# Minibinder design against a PPOX class F420-dependent enzyme

The target was a PPOX class F420-dependent enzyme, and the sequence used may represent a single domain of it. The binding site was a face of β-strands and adjoining loops, with valines, an isoleucine and tryptophans set among threonines and arginines.

Target sequence: METRAGLDRINELGQRDHFLAVAITQRRSGEPAASVVNAGVLDHPVTGEPVVAFVARGRTAKLTHLRRTPAATLVFRADWEWIGVSGSVELAGPDDPLEGIDAERLRVLLRDIYHAAGGVHPDLEAYDREMVADRRTAVLITPERFTSNPSGGDHQEDE

Starting minibinder, 73 residues: GVRMIFDEDDYIEVPVSPNDTLQDLIEKLEKLLKEPGLTPDQKAIIAAQIFWARDMKEKGKPLSDLPGLDDDQ

Predicted starting complex, target first:
Amino acid sequence: METRAGLDRINELGQRDHFLAVAITQRRSGEPAASVVNAGVLDHPVTGEPVVAFVARGRTAKLTHLRRTPAATLVFRADWEWIGVSGSVELAGPDDPLEGIDAERLRVLLRDIYHAAGGVHPDLEAYDREMVADRRTAVLITPERFTSNPSGGDHQEDE
Amino acid sequence: GVRMIFDEDDYIEVPVSPNDTLQDLIEKLEKLLKEPGLTPDQKAIIAAQIFWARDMKEKGKPLSDLPGLDDDQ
């Protein structure tokens, strides 16, 4: 699947289900671990290339997994349709410095991810305070590979 | 069956019979996940299917609500 088409499909499905996705990371054993996130498509804050991103709490198992094995898959679903995106991961947060991202750029990035994931917050200063208090960390996934189920049209035998 | 497409010619299909429950599907997927030779992407997608099937079972939903279910088989 072409990258732009895959990202458009992610936005289409995400809009239909609050941008909920299943995030898959790898445990120390190599086994996959699943959790639920709100994720969206945005431009990487340094390179400008497209990423799929979510915001994680600073003490979650998924961040521990990603520091060890910086690769993830996110699967977006609406009704019976789904699309998965897989790729390498960069972290940007108070415990995970990223080149070019200081504290002010991180604040903006966390807001941008929230908005890309369909978030609407009545008080963005309160949002910022919560992000700092929870040591929230941006998880940026480079969209390298896509996986999907057959679409209704593609699933049908062409008669 | 449940079909997962990784590339134009690369897919995994899990057969589903009319009498299968969500638990039957979960067990098939868990066995598949343990097979040798799976790529990380294949493992991740299978794990996501297990997650949704378990969530549906806990909520009492029917197997037909599972994303990616292919009934053409």

At the start, the binder's second helix lay across target V22, I24, V75 and W82, while its first strand made a backbone hydrogen bond with target S148. All structures and binding effects described here were predicted by computation, not measured. A script chose the swaps, and each design was compared with its parent, the best design up to that point. Swaps always refer to the binder.

## 1. D41L

Binder D41, in the second helix, formed a salt bridge with target R145 and a hydrogen bond with target S86. Swapping it for leucine was predicted to be highly damaging. L41 still touched the arginine but made neither polar interaction, which probably explained the loss. The starting design remained the parent.

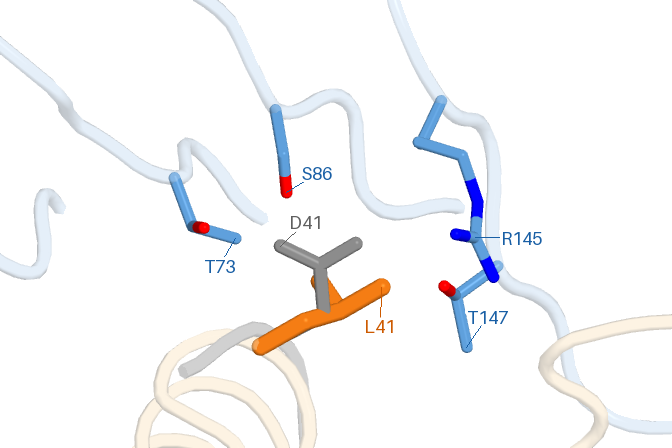
D41L, with the old side chain in gray, the new one in orange, and target T73, S86, R145 and T147 in blue. These views use one predicted model apiece and draw its polar contacts as dashes; only those that persist from model to model count as bonds in the text.

## 2. V16L/W52F/G68P

Binder V16 had no stable target contact, W52 in the second helix rested against target V22, V75, R77 and W82, and loop residue G68 shared a backbone hydrogen bond with target W80. Predicted binding was stronger, and this design became the parent.

F52 kept all of its predecessor's partners except W82, and P68 gave up the hydrogen bond. The binder shifted, bringing its A48, Q49 and M56 against target I24, W82 and R77, respectively. The smaller ring may have let the helix seat better, although none of the swaps was tested alone.

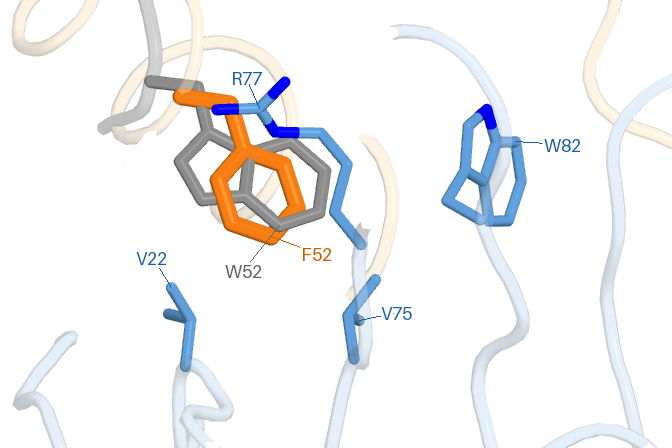
W52F beside target V22, V75, R77 and W82.

## 3. I5L/Q49W/S64L/D71E

Binder I5 paired its backbone with target S148 and touched target P150, while Q49 lay against target W82. The backbone of binder S64 hydrogen-bonded to target D17 and H18, and D71 grazed target R57. Together the swaps weakened predicted binding and were dropped.

L5 preserved the strand contacts and W49 added target R77 and W80, but L64 and E71 had no lasting partners. The lost loop hydrogen bonds may have outweighed the extra packing.

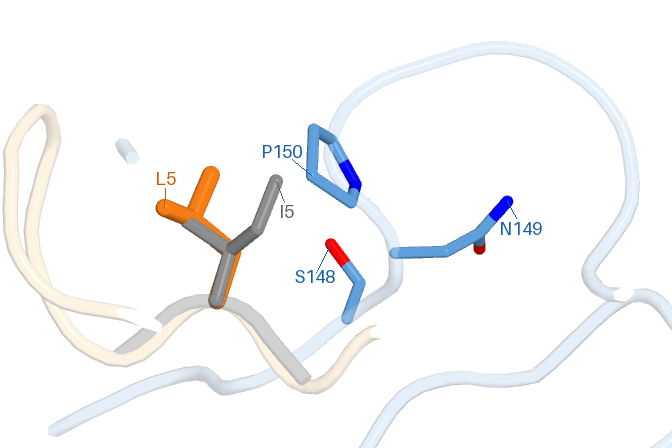
I5L alongside target S148, N149 and P150.

## 4. D41Q

In the parent, binder D41 still formed its salt bridge with target R145. Glutamine here was predicted to be damaging, so the aspartate stayed.

Q41 hydrogen-bonded to target R145 and T147 and touched target S86 in a shifted pose. Since both neutral replacements fared worse than aspartate, the negative charge opposite the arginine was probably what mattered.

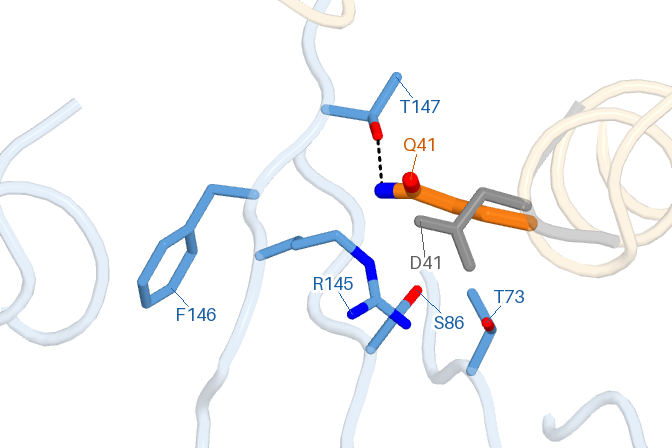
D41Q among target T73, S86, R145, F146 and T147.

## 5. M4Y/A48F/L69T

Binder M4 touched target W82, and A48 sat against target I24 and V75. Binder L69 contacted target N38 and Y114, with a backbone hydrogen bond to the former. Predicted binding came out weaker, and the parent was retained.

F48 reached target V22, V75, R77 and W82, but Y4 and T69 disengaged, as did binder R3, I5 and F6. A bulky ring beneath the helix may have levered the first strand off the target, though M4Y could also have disturbed it.

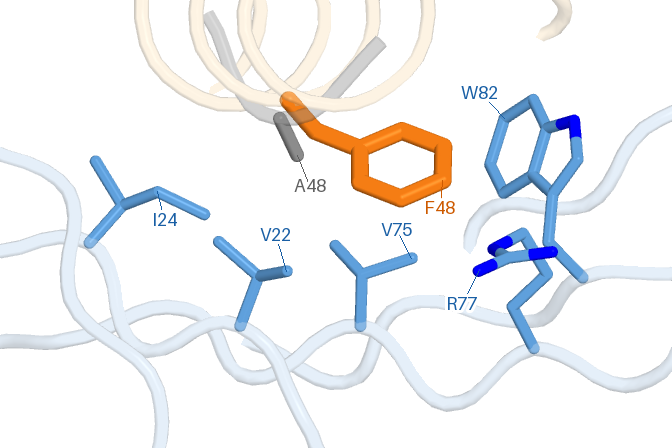
A48F with target V22, I24, V75, R77 and W82.

## 6. F6Y

Binder F6, in the first strand, lay against target T147. Adding a hydroxyl made predicted binding much weaker, and the swap was discarded. The pose moved, but Y6 still touched the same threonine, so the contacts did not explain the loss.

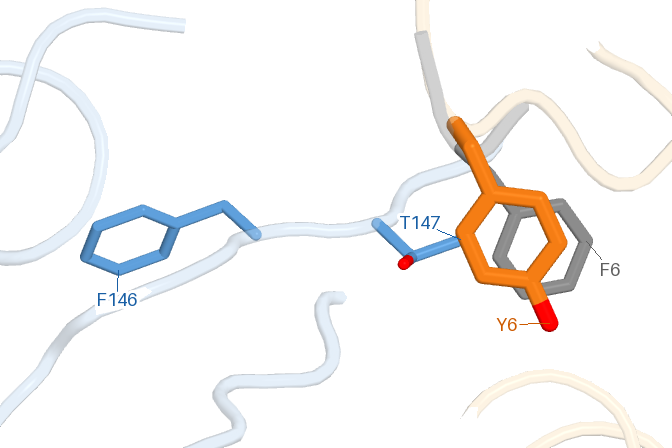
F6Y next to target F146 and T147.

## 7. F52E/K59S/L66F/L69S

Binder F52 covered target V22, V75 and R77, whereas K59 had no regular partner. In the binder's C-terminal loop, L66 touched target L20, and L69 met target N38 and Y114. The combination was predicted to be severely damaging and was not kept.

The binder could no longer be placed reliably. Replacing an aromatic ring with a charge over two valines was a plausible cause, but the other swaps may have contributed.

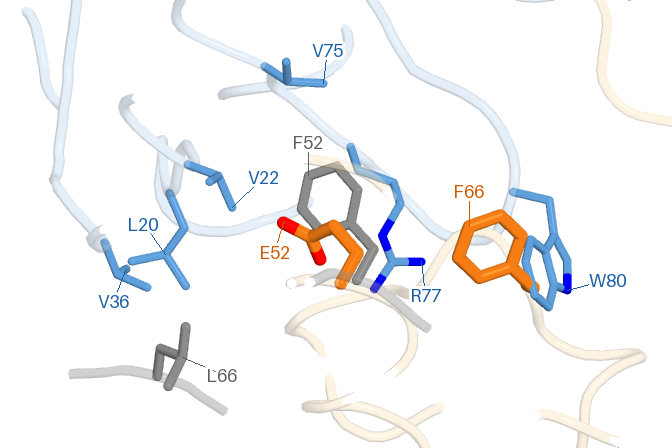
F52E and L66F, overlaid on the parent's pose, with target L20, V22, V36, V75, R77 and W80.

## 8. L69S

This design changed only binder L69, the neighbor of target N38 and Y114. Serine was predicted to be tolerated, with essentially no change in binding, and the parent stayed as it was.

The binder shifted and S69 made no persistent contact. The leucine's interactions therefore seemed dispensable, and L69S alone was unlikely to account for design 7.

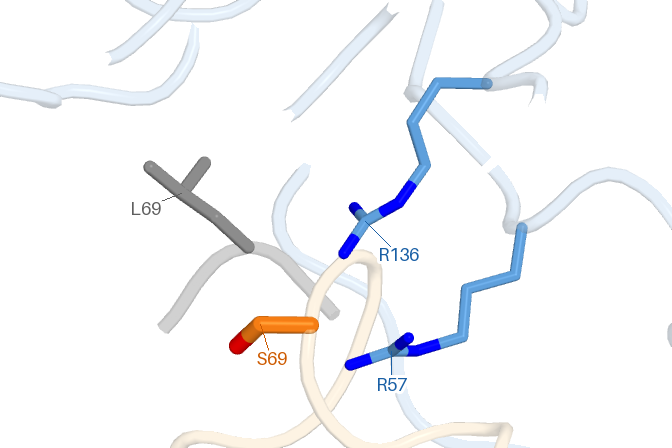
L69S, with the old binder overlaid on the new pose, near target R57 and R136.

## 9. E58R

Binder E58 lay in the second helix without a stable target contact. Reversing its charge was predicted to be advantageous, and R58 was carried forward.

The arginine did not engage the target either. As the pose adjusted, binder L66 met target W80 and binder M56 left target R77. The contacts offered no direct explanation, though longer-range electrostatics or an effect within the binder was possible.

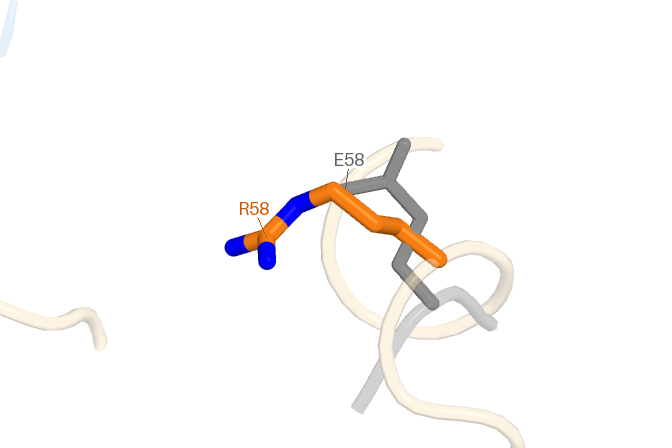
E58R, with no target residue close enough to be drawn.

## 10. P67F

Binder P67, in the C-terminal loop, had no consistent partner in this parent. Phenylalanine strengthened predicted binding and gave a new parent.

F67 lay against target D154 and H155, while binder P68 replaced M56 and L66 at target W80. The large ring probably gave the target's C-terminal tail a surface to rest on.

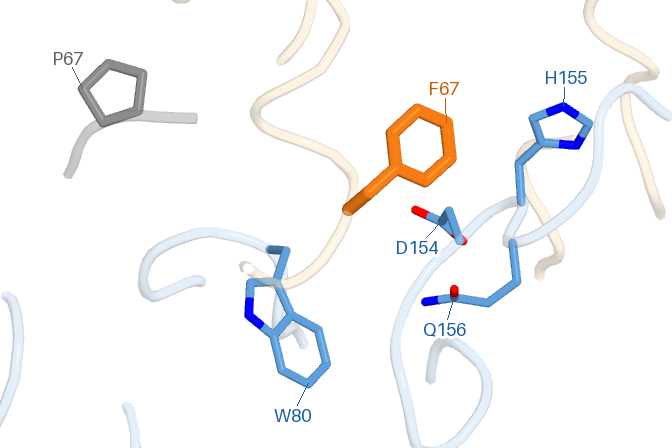
P67F, with the old binder overlaid on the new pose, beside target W80, D154, H155 and Q156.

## 11. L22I/G37N/L69S/D71S

Binder L22 lay in the first helix, and G37, L69 and D71 in loops. None held a stable target contact in this parent. The set was predicted to be advantageous, and all four swaps were carried forward.

The new residues also lacked partners, but the backbone of binder S17 gained a hydrogen bond to target Q156, and binder P68 reached target G153. The benefit was presumably indirect and could not be assigned to one swap.

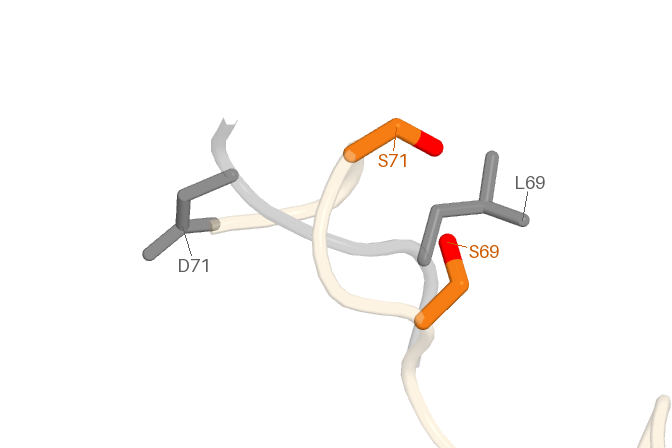
D71S and L69S, with the old binder overlaid on the new pose and no target residue near enough to draw.

## 12. S17L/L33F/F51E/F52L

Binder S17 bonded through its backbone to target Q156, and L33 touched target P32. Binder F51 covered target V22, A34 and V36, next to F52 on target V22, V75 and R77. Predicted binding was far weaker, so the parent stood.

No dependable bound arrangement emerged. Removing both rings and putting a carboxylate over a nonpolar patch likely undermined the center of the interface, although the four effects were not separated.

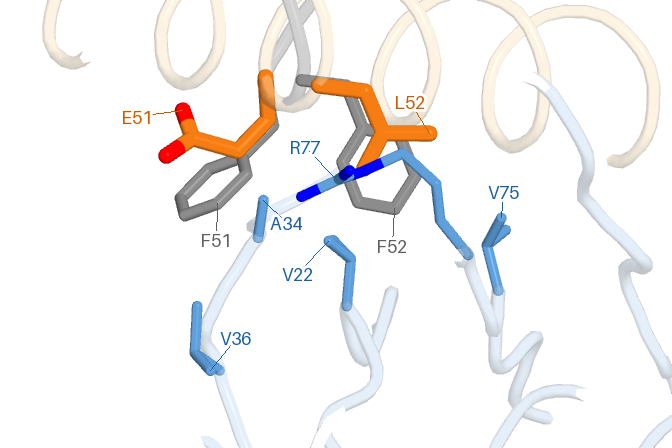
F51E and F52L with target V22, A34, V36, V75 and R77.

## 13. F52W/F67P/P68G/S71D

These swaps restored four starting residues. Binder F52 had touched target V22, V75 and R77, F67 had met target D154, H155 and Q156, and P68 had met target W80 and G153. Binder S71 had no partner. The reversion was predicted to be very damaging and was set aside.

W52 left both valines and lay against target R77 and W80. P67 touched only target W80, and G68 and D71 made no lasting contact. Losing both valine packing and tail contacts was a likely cause, consistent with designs 2 and 10.

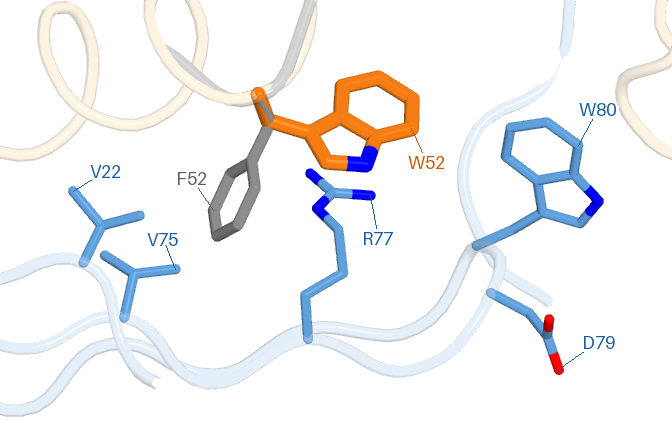
F52W near target V22, V75, R77, D79 and W80.

## 14. I45E

Binder I45, in the second helix, nestled against target W82 and T147. With glutamate there, predicted binding fell sharply, and isoleucine was retained.

The binder's position became uncertain after this one swap. That suggested a need for nonpolar packing beside the tryptophan, where a carboxylate would be costly to strip of water.

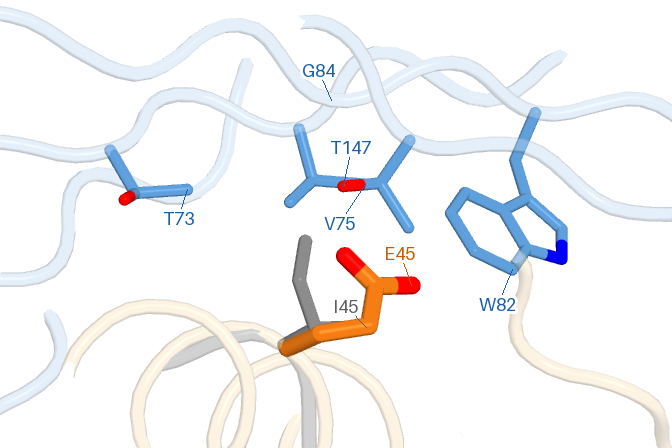
I45E, overlaid on the parent's pose, with target T73, V75, W82, G84 and T147.

## 15. A44Q/D65Y/L66M/D72A

Binder A44 fitted against target I24 and T73. Binder D65, L66 and D72 only brushed target W80, with D65 also skimming target D79 and L66 target R77. This design was predicted to bind much more weakly and went no further.

Q44 kept its neighbors and added hydrogen bonds to target T73, while Y65 and M66 remained marginal and A72 lost contact. Binder G1, S17 and P18 lost their hydrogen bonds to the target's tail. Glutamine may have been too long for the space, but the loop swaps could also have been responsible.

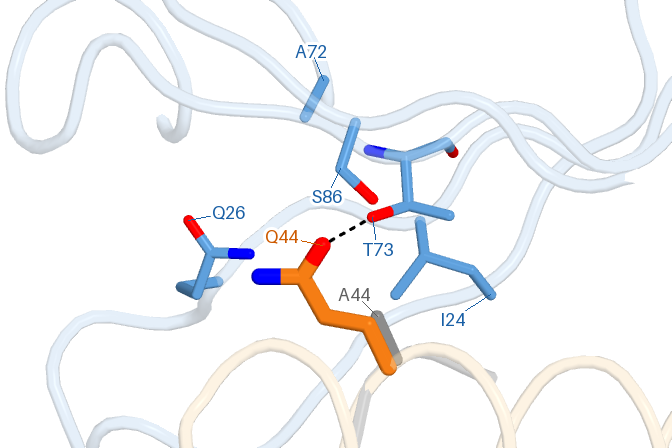
A44Q among target I24, Q26, A72, T73 and S86.

## 16. M4Y/A44Q/P68L

Binder M4 contacted target W82, A44 met target I24 and T73, and P68 lay on target W80 and G153. The predicted effect was strongly damaging, leaving the parent unchanged.

There was no trustworthy pose from which to read contacts. M4Y and A44Q had each appeared in another unfavorable design, which cast suspicion on both without isolating either.

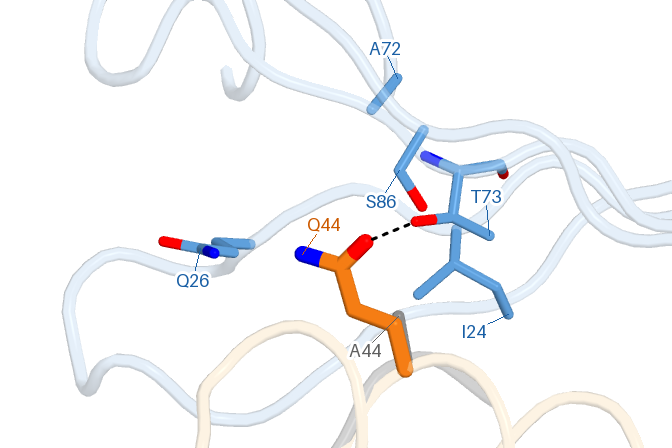
A44Q in this design, with target I24, Q26, A72, T73 and S86.

## 17. R3H/A47E/F51Y/D65E

Binder R3 touched target P150 and made a backbone hydrogen bond to target D154. Binder A47 sat on target P32, F51 covered target V22, A34 and V36, and D65 grazed target D79 and W80. Much weaker binding was predicted, and the swaps were not adopted.

In a shifted pose, H3 lost the hydrogen bond, E47 met target I24 as well as P32, Y51 lost target A34, and E65 only skimmed target W80. Binder G1, S17 and P18 also lost their bonds to the tail. Polar groups over nonpolar surface may have unsettled the helix, but no single swap could be blamed.

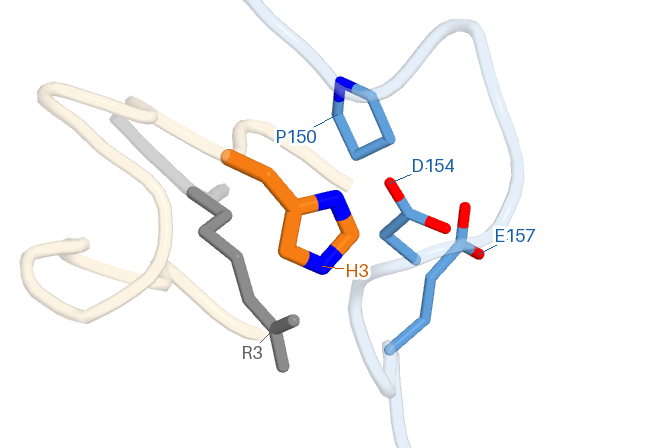
R3H beside target P150, D154 and E157.

## The best design

Design 11 was the best overall, with far stronger predicted binding than the start and a confidently modelled interface. It carried V16L/L22I/G37N/W52F/E58R/P67F/G68P/L69S/D71S.

Final sequence: GVRMIFDEDDYIEVPLSPNDTIQDLIEKLEKLLKEPNLTPDQKAIIAAQIFFARDMKRKGKPLSDLFPSDSDQ

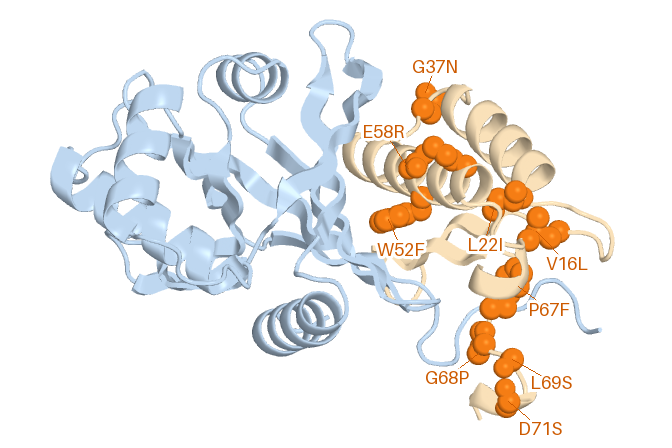
The whole final complex, with the target in pale blue, the binder in pale orange, and side chains that differ from the start as orange spheres.

## What this target wants from a binder

The predictions favored a largely nonpolar face on the binder's second helix: I45 against target W82 and T147, and F51 and F52 over target V22, A34, V36 and V75. At the edge, they favored a negative charge at binder position 41, opposite target R145. Alanine appeared to suit binder positions 44, 47 and 48. The evidence for positions 41 and 45 came from single swaps, and the rest only from combinations.

Outside the helix, the favored designs kept the backbone of binder I5 paired with target S148, M4 on target W82 and F6 on target T147. They also placed binder F67 against the target's tail and P68 against target W80. Binder R58 improved predicted binding without a stable contact of its own.

The predictions argued most directly against neutralizing binder D41, putting an acid at position 45 or adding a hydroxyl to F6. More tentatively, they argued against acids at positions 47, 51 and 52, tryptophan at 52, tyrosine at 4, and larger side chains at 44 and 48, even where these added contacts.